# A nanobody against a bacterial DUF2889 domain-containing protein

The surface this nanobody covers is a stretch of beta sheet and a neighbouring helix on a bacterial DUF2889 domain-containing protein. It mixes charged and hydrophobic side chains, and one strand offers its backbone for hydrogen bonding.

Target sequence: MQPDNVFENFQRDISYRILRCEDGIALTATLKDVFHDIFIEVRVEPVSMRISSAMVNFLKHPAEHCPEIERAMAALVGTVIGKGMTRRLFELFGGSEGCGNIRTMLMGLLPLALNAKAAAGIQDRDEMLEKIRRELTGSCIGYPQAGRP

Starting nanobody: QVQLVESGGGLVQAGDSLRVSCAGSGFTFSDYALGWFRQAPGKEREFVASIFWSGRANYADSVRGRFTISRDNAESMMYLQMNSLKPEDTAVYYCAATRGVLVGVGRPEQYQYWGQGTQVTVSS

The predicted pose of the binder on its target:
């Protein structure tokens, strides 16, 4: 049986990863579906929690990039991760419709910088989890939770 | 202060391989996205390949499958391994670096620092 339209059985996979914590926070995200293959890389200075680098690559439609996305990514650099970040992301990626997918990816990705900061210098898994739990209690940084026991 | 210096260019035959290198100094290499561009006489500078901090590489369609970009942050080096070279690959090859923002394939205007270039000539 063939679907009636291309969105029947549509699947989108979004993956987030923390690559490095000790000499700088590095975060990557991928978004893949039948129409998109997007990769984002963000670096964060761990003392200030300021974004120092923001890069995006479009594997599907790789020649397509527009000034709106470049402007939004450039304005993202220098942003401090924390209070007000959600509002900032909607300001940068919402009004001009540069790419709602990039906003979605960043909304899930950037809070992981706080997890990376909390884990810095801790190698024992149980000690790390306890520190993260205590330092992040009362904060909405637990996004995404898939794959955490 | 920031310097990028290319090396390894030369004259080769079609079908040969060549490796060009870029040495960086005066900055923290691992903080930058890096790229290779090329410029043939009478043409505009064109994108060849780029490599993000994480090691993720991007290629122009004309070189995909033949060229491989890599970086060694500890030695502050970037490389371009060029296999199955064609006369159309003849150009001056430039390395470039930028900090902060890179979107898509990386237009020349997005890169802050440039080397002086190394000539690659592929004879038929």
């Amino acid at each position: 049986m063939q679907p009636d339209n291309v969105f029947e059985n549509f699947q989108r996979d979004i993956s987030y990863r923390i690559l490095r914590c000790e000499d700088g926070i590095a975060l990557t995200a991928t978004l893949k579906d039948v129409f998109h293959d997007i990769f984002i890389e963000v670096r964060v200075e761990p003392v200030s929690m300021r974004i120092s680098s923001a890069m995006v690559n479009f594997l599907k439609h790789p020649a397509e990039h527009c000034p709106e996305i470049e402007r939004a990514m450039a304005a993202l650099v220098g942003t401090v991760i924390g209070k007000g970040m959600t509002r900032r992301l909607f300001e940068l990626f919402g009004g001009s419709e540069g790419c709602g997918n990039i906003r979605t990816m960043l909304m899930g990705l950037l809070p992981l910088a706080l997890n990376a900061k909390a884990a810095a210098g801790i190698q024992d898994r149980d000690e790390m989890l306890e520190k993260i739990r205590r330092e992040l209690t009362g904060s909405c940084i637990g996004y995404p939770q898939a794959g955490r026991p | 202060q920031v310097q990028l210096v290319e090396s390894g260019g030369g004259l080769v035959q079609a079908g040969d391989s060549l490796r060009v290198s870029c040495a960086g100094s005066g900055f923290t290499f691992s903080d930058y996205a890096l790229g290779w561009f090329r410029q043939a006489p009478g043409k505009e500078r064109e994108f060849v390949a780029s490599i993000f901090w994480s090691g993720r590489a991007n290629y122009a369609d004309s070189v995909r499958g033949r060229f491989t970009i890599s970086r060694d942050n500890a030695e502050s080096m970037m490389y371009l391994q060029m296999n199955s070279l064609k006369p159309e690959d003849t150009a001056v090859y430039y390395c470039a670096a930028t900090r902060g923002v890179l979107v898509g394939v990386g237009r020349p205007e997005q890169y802050q620092y440039w080397g002086q270039g190394t000539q690659v000539t592929v004879s038929s």

Residues are numbered sequentially along each chain, not by an antibody scheme, and every replacement is in the binder. All structures and changes in binding described here are computed, not measured.

## The binding loops across sheet and helix

The first candidate changes R to H at position 56, in CDR2, and Q to N at position 110, in CDR3. R56 rests on target F39, and Q110 grazes target E70. What happens to binding?

It is predicted to rise sharply, and both replacements are carried forward. The new residues touch the same partners as the old. Elsewhere, binder W53 gains contact with target G24 and I25, and binder L102 adds a backbone hydrogen bond to target A54. The benefit may therefore be indirect, and neither replacement can take sole credit.

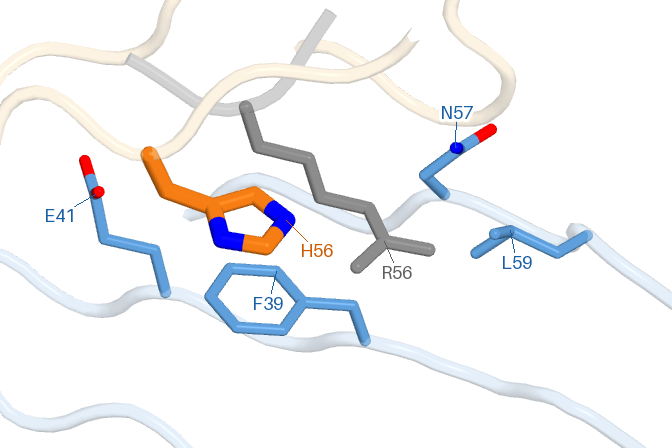
R to H at position 56 near target F39, E41, N57 and L59, with the old side chain gray, the new one orange and target residues blue. These views use one predicted model apiece and draw its polar contacts as dashes; the text follows the consensus of the predictions, so the two can differ.

In CDR3, V103 sits against target F58, E70 and M73, while R107 hydrogen-bonds to target H65 and forms a salt bridge with E70. Would you expect V to W at position 103, with R to T at 107, to destabilise the complex?

No, predicted stability stays about the same, and neither replacement is kept. The binder shifts, W103 lies against target F58, H61, H65 and I69, and T107 finds no lasting partner. The broad ring may make up for the lost arginine contacts.

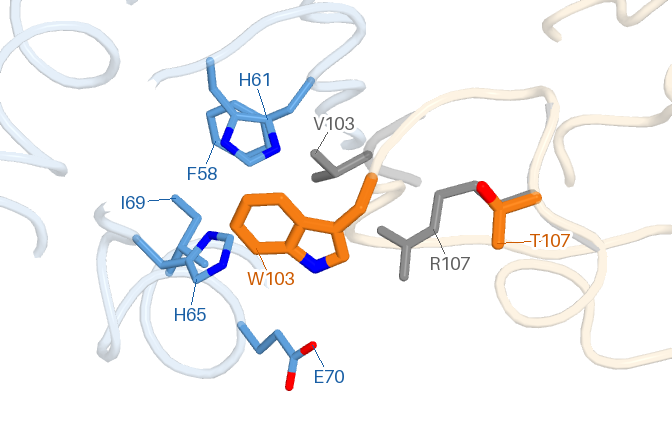
V to W at 103 and R to T at 107 near target F58, H61, H65, I69 and E70, with the old binder overlaid on the new pose.

The next candidate changes D to L at position 31, in CDR1, and W to S at 53, in CDR2. D31 forms a salt bridge with target R43. W53 covers target C21, D23 through A26, and R43, and its backbone bonds to target E41. How does complex formation respond?

It is predicted to be favoured, and this becomes the best design so far. L31 leans on target D23, while S53 keeps the backbone bond and adds hydrogen bonds to target E41 and R43. A small hydroxyl may suit that charged pair, and removing an acid near target D23 may also help.

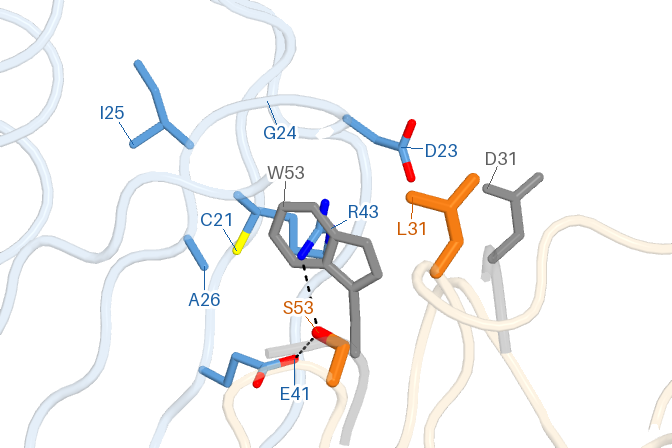
W to S at 53 and D to L at 31 beside target C21, D23 through A26, E41 and R43.

Binder F52, in CDR2, lies across target F39, E41, M55 and N57, and binder S53 bonds to target E41 and R43. Does F to R at position 52, with S to K at 53, strengthen or weaken the complex?

It weakens it greatly in the prediction, and no reliable binding arrangement emerges. Long cationic chains probably substitute poorly for a flat ring and a compact hydroxyl, even with acidic target E41 nearby.

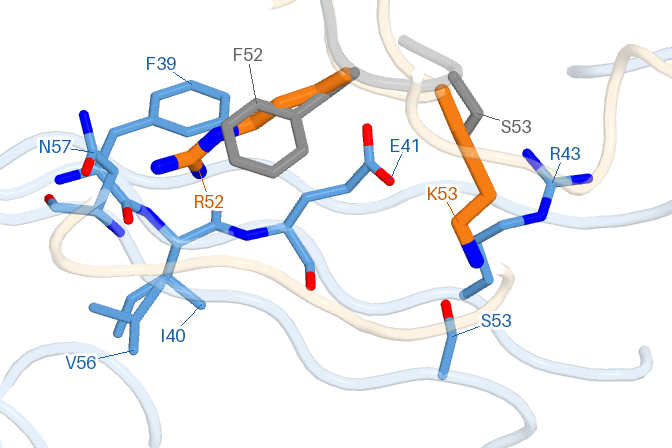
F to R at 52 and S to K at 53, overlaid on the earlier pose near target F39, E41, R43 and N57.

## The strand backbone and its surroundings

Binder V103 now nestles among target V56, I69, E70 and M73, and G104 pairs its backbone with that of target V56. Which direction does binding move with V to F at position 103 and G to R at 104?

Steeply downward, by prediction. F103 reaches target F58 and H65 but leaves M73. R104 keeps the backbone bond and adds a salt bridge to target E64. These plausible contacts do not explain the loss.

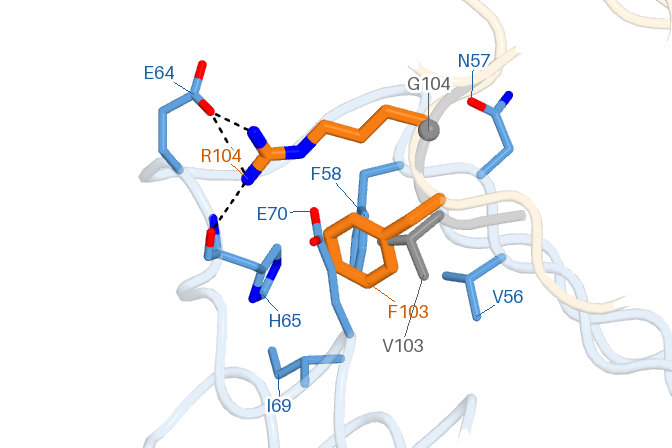
V to F at 103 and G to R at 104 among target V56, F58, E64, H65, I69 and E70.

In CDR3, G100 bonds backbone to backbone with target A54. L102 does so with target A54 and V56, and its side chain rests on target M55. What happens to binding with G to A at position 100 and L to N at 102?

It is expected to fall a long way, and the binder cannot be placed with confidence. Alanine may restrict a backbone shape that glycine allows, or polar asparagine may be a poor partner for methionine.

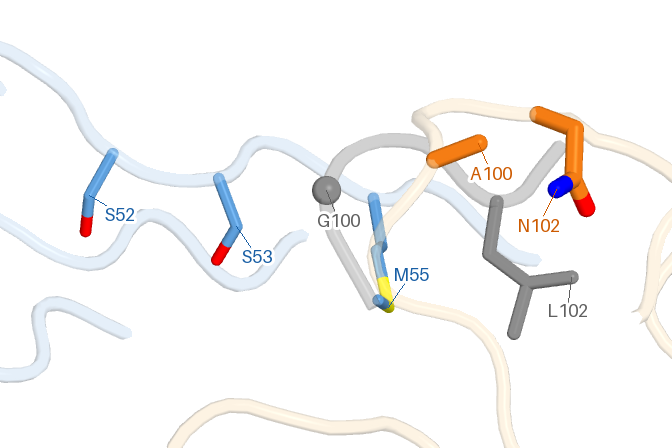
L to N at 102 and G to A at 100 near target S52, S53 and M55.

Another candidate combines S to I at position 53, L to I at 102, G to P at 104 and R to L at 107. Binder S53 bonds to target E41 and R43, L102 and G104 pair with the target strand around V56, and R107 now only brushes target E70. Would you expect this to destabilise the complex?

Yes, severe destabilisation is predicted, with no dependable structure. Proline lacks a backbone amide hydrogen and isoleucine lacks serine's hydroxyl, so hydrogen bonding could suffer in both loops.

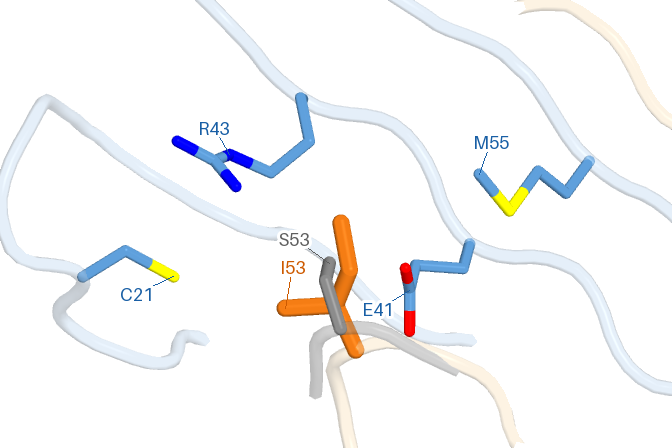
S to I at 53 beside target C21, E41, R43 and M55.

Binder F52 covers the sheet around target F39 and M55, and G100 bonds to the backbone of target A54. What do F to D at position 52 and G to R at 100 do to complex formation?

It is predicted to be strongly disfavoured, leaving the binder's placement uncertain. Aspartate removes the ring and would bring negative charge near target E41, while arginine may crowd the strand pairing.

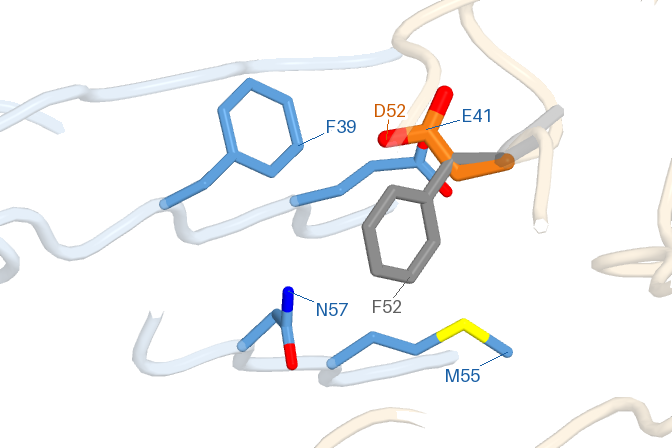
F to D at 52, overlaid on the earlier pose with target F39, E41, M55 and N57.

Binder S54, in CDR2, holds target E41 through both backbone and side chain, while G100 pairs with target A54. Does S to W at position 54, with G to D at 100, strengthen or weaken the complex?

The computed complex is much weaker, with no trustworthy pose. Losing the hydroxyl, losing glycine's flexibility, or both could be responsible.

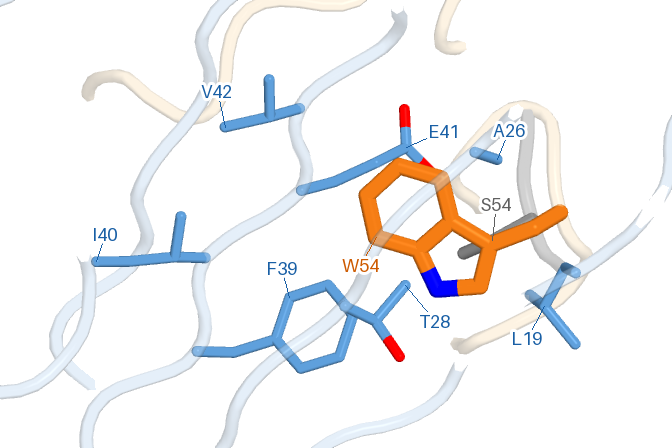
S to W at 54, overlaid on the earlier pose near target L19, A26, T28, F39 and E41.

The next candidate changes A to T at position 57, in CDR2, along with G to N at 104, N to Q at 110 and Q to K at 112, in CDR3. G104 bonds to the backbone of target V56, N110 skims target E70, and the other two have no consistent partner. Which direction does binding move?

Upward, in the prediction. All four replacements enter the best design so far, returning position 110 to its starting residue. N104 only grazes target V56, Q110 still skims target E70, and T57 and K112 make no stable contact. However, binder H56 now engages target N57 and L59, and F52 reaches target V56, although some hydrogen bonds elsewhere disappear. A resettling of CDR2 may account for the gain.

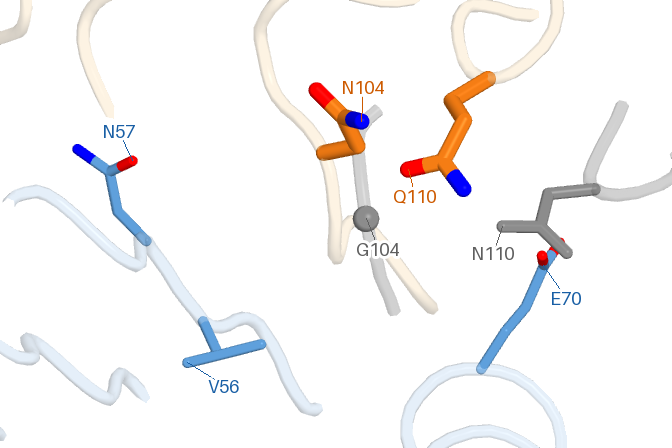
G to N at 104 and N to Q at 110 near target V56, N57 and E70.

## The hydrophobic patches

Binder H56 touches target F39 and L59 and hydrogen-bonds to N57. Binder L102 rests on target M55 and pairs with the backbone of V56. What happens to binding with H to Q at position 56 and L to F at 102?

A large drop is predicted. Q56 retains only target F39. F102 keeps leucine's contacts and adds a backbone bond to target A54, but binder V103 loses target M73. The cost may come from thinner contact at 56 or from the larger ring disturbing its neighbour.

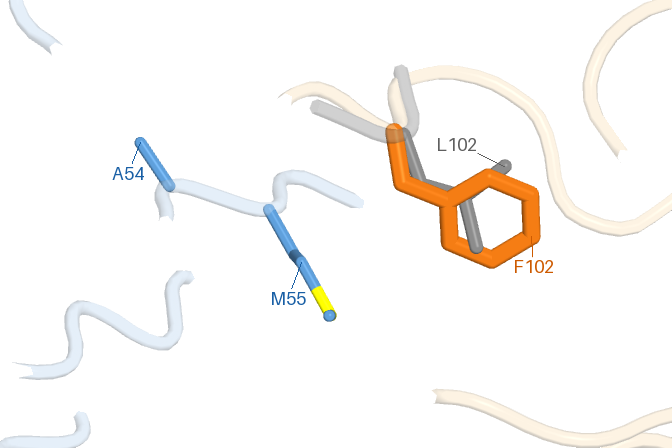
L to F at 102 beside target A54 and M55.

Binder S30, in CDR1, hydrogen-bonds to target D23, and V103 fits among target V56, I69, E70 and M73. Would you expect S to F at position 30, with V to L at 103, to destabilise the complex?

Yes, the modelled complex is far less stable. F30 lies against target D23 and R43 without the hydrogen bond, and L103 misses target M73. Binder L31 also loses target D23, and H56 loses its bond to target N57, suggesting that the added bulk unsettles the wider fit.

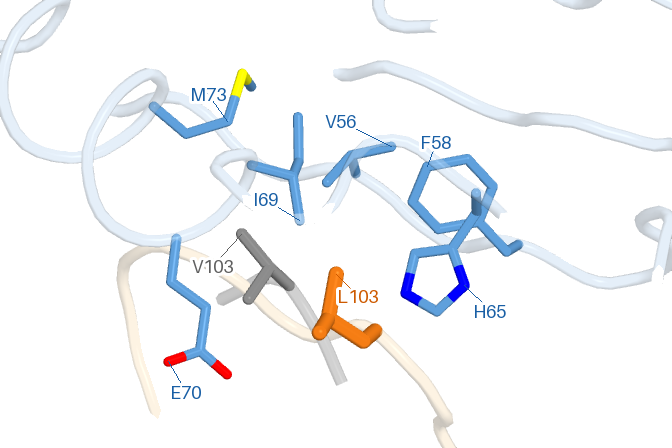
V to L at 103 among target V56, F58, H65, I69, E70 and M73.

Binder F52 and L102 both press on target M55, with F52 also covering target F39, E41, V56 and N57. How does complex formation fare with F to N at position 52 and L to W at 102?

It is predicted to be heavily disfavoured, and no convincing bound structure results. Making one side chain small and polar while enlarging the other probably spoils their shared fit around the methionine.

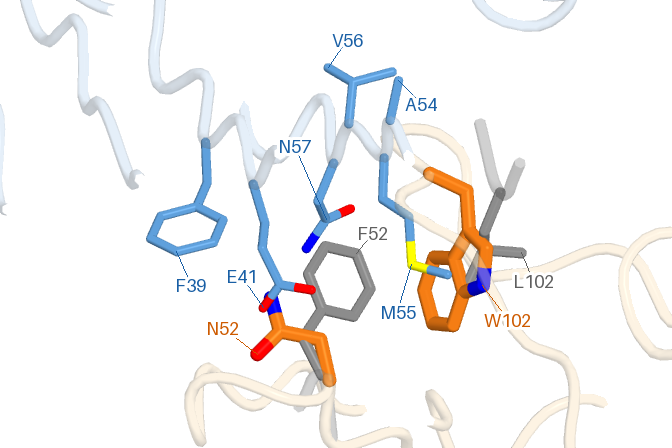
F to N at 52 and L to W at 102, overlaid on the earlier pose near target F39, E41 and A54 through N57.

Next come F to P at position 52 and R to N at 99, in CDR3. F52 spans the patch around target F39 and M55, whereas R99 makes only glancing contact with target S52 and M55. Does this strengthen or weaken the complex?

It is predicted to weaken it greatly. P52 touches only target M55, and N99 has no persistent partner. CDR3 gains backbone bonds, but binder A33 loses target M55 and H56 loses target N57 and L59. Extra strand pairing apparently cannot offset the lost packing.

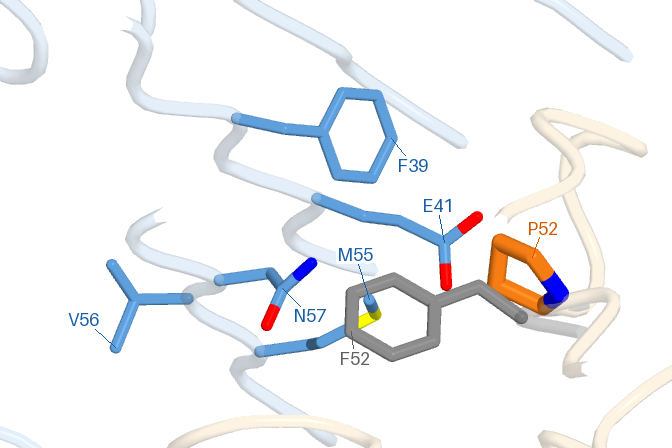
F to P at 52 against target F39, E41, M55, V56 and N57.

## The charged patch and the rim

Binder S53 hydrogen-bonds to target E41 and R43, while V103 sits between target V56 and the helix. Which direction does binding move with S to V at position 53 and V to I at 103?

Far downward, as computed. I103 keeps valine's partners. V53 retains the backbone bond and touches target R43 but cannot make side-chain hydrogen bonds, and binder S30 loses its bond to target D23. Lost polar contacts are a plausible cause, though crowding at 103 cannot be excluded.

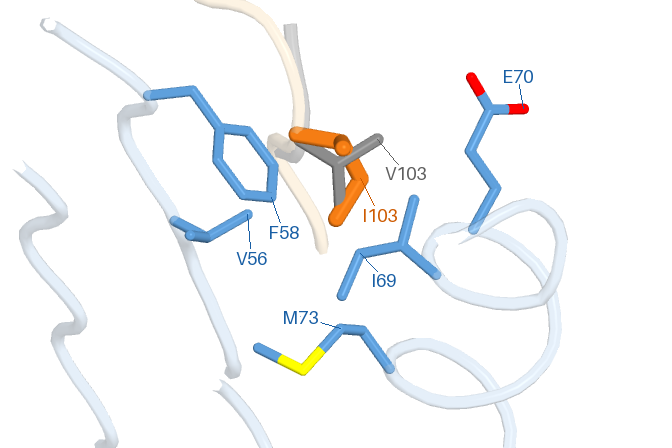
V to I at 103 among target V56, F58, I69, E70 and M73.

Binder L31 leans on target D23 and R43, and R99 lightly brushes target S52 and M55. What happens to binding with L to Y at position 31 and R to Y at 99?

It is expected to stay roughly put, so the best design so far is unchanged. Y31 keeps leucine's partners and bonds to the backbone of target D23. Y99 bonds to target S52 and lies against it and target S53. Meanwhile, binder S53 loses its side-chain bond to target E41, which may offset those gains.

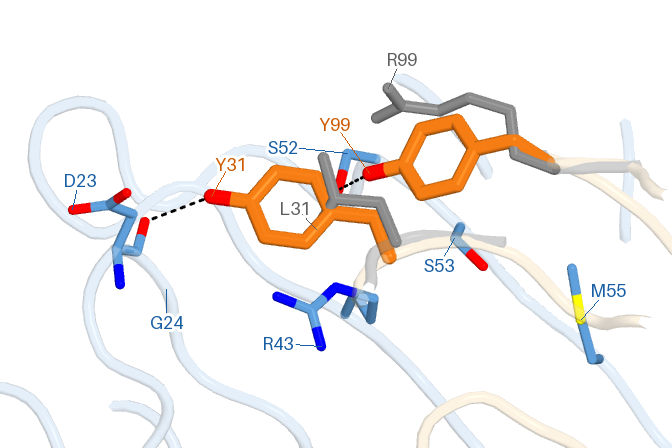
L to Y at 31 and R to Y at 99 near target D23, G24, R43, S52, S53 and M55.

Binder S53 and S54 both hydrogen-bond to target E41, and the former also bonds to target R43. Would you expect S to Y at position 53, with S to I at 54, to destabilise the complex?

Yes, a large loss of stability is predicted. Y53 covers target C21, A26, E41 and R43, and I54 reaches target L19, T28 and F39, but the serine side-chain bonds are gone. Earlier designs accommodate tryptophan at 53 alongside S54, so bulk at 53 alone seems a less likely cause than covering target E41 while removing its partners.

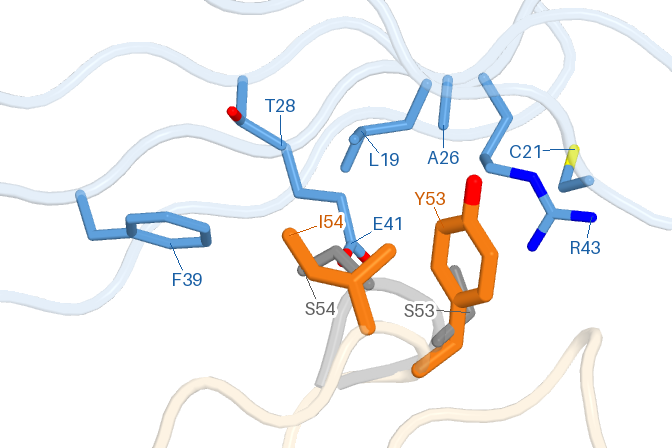
S to I at 54 and S to Y at 53 among target L19, C21, A26, T28, F39, E41 and R43.

## The whole interface

The best design overall carries D to L at position 31, W to S at 53, R to H at 56, A to T at 57, G to N at 104 and Q to K at 112. It is predicted to bind far better than the start, with a confidently modelled interface.

Final nanobody: QVQLVESGGGLVQAGDSLRVSCAGSGFTFSLYALGWFRQAPGKEREFVASIFSSGHTNYADSVRGRFTISRDNAESMMYLQMNSLKPEDTAVYYCAATRGVLVNVGRPEQYKYWGQGTQVTVSS

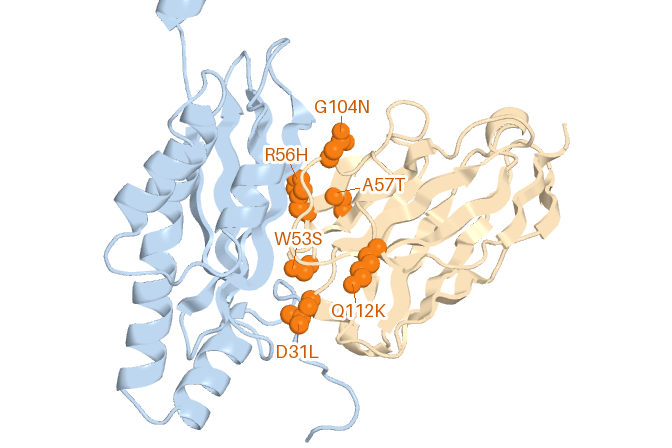
The final complex, with the target pale blue, the binder pale orange and side chains that differ from the start as orange spheres.

Because every candidate combines replacements, preferences at single positions remain inferences. In CDR2, the predictions favour an aromatic F52 over target F39 and M55, small hydroxyl side chains at 53 and 54 for the charged patch of target E41 and R43, and H56 beside target F39, N57 and L59.

In CDR3, they favour G100 and L102 pairing with the backbone of target A54 and V56, with the leucine resting on target M55. Compact hydrophobic V101 and V103 meet the target helix. Binder positions 31 and 99 appear more tolerant, and position 104 accepts asparagine.

The predictions argue against replacing binder F52, G100 or L102, or trading the serines at 53 and 54 for larger side chains. No candidate with more bulk at 103 improves, and those with proline or arginine at 104 fare badly. Added contacts alone are a poor guide: the favoured designs keep the sheet packing, the strand pairing and the hydrogen bonds to target E41 together.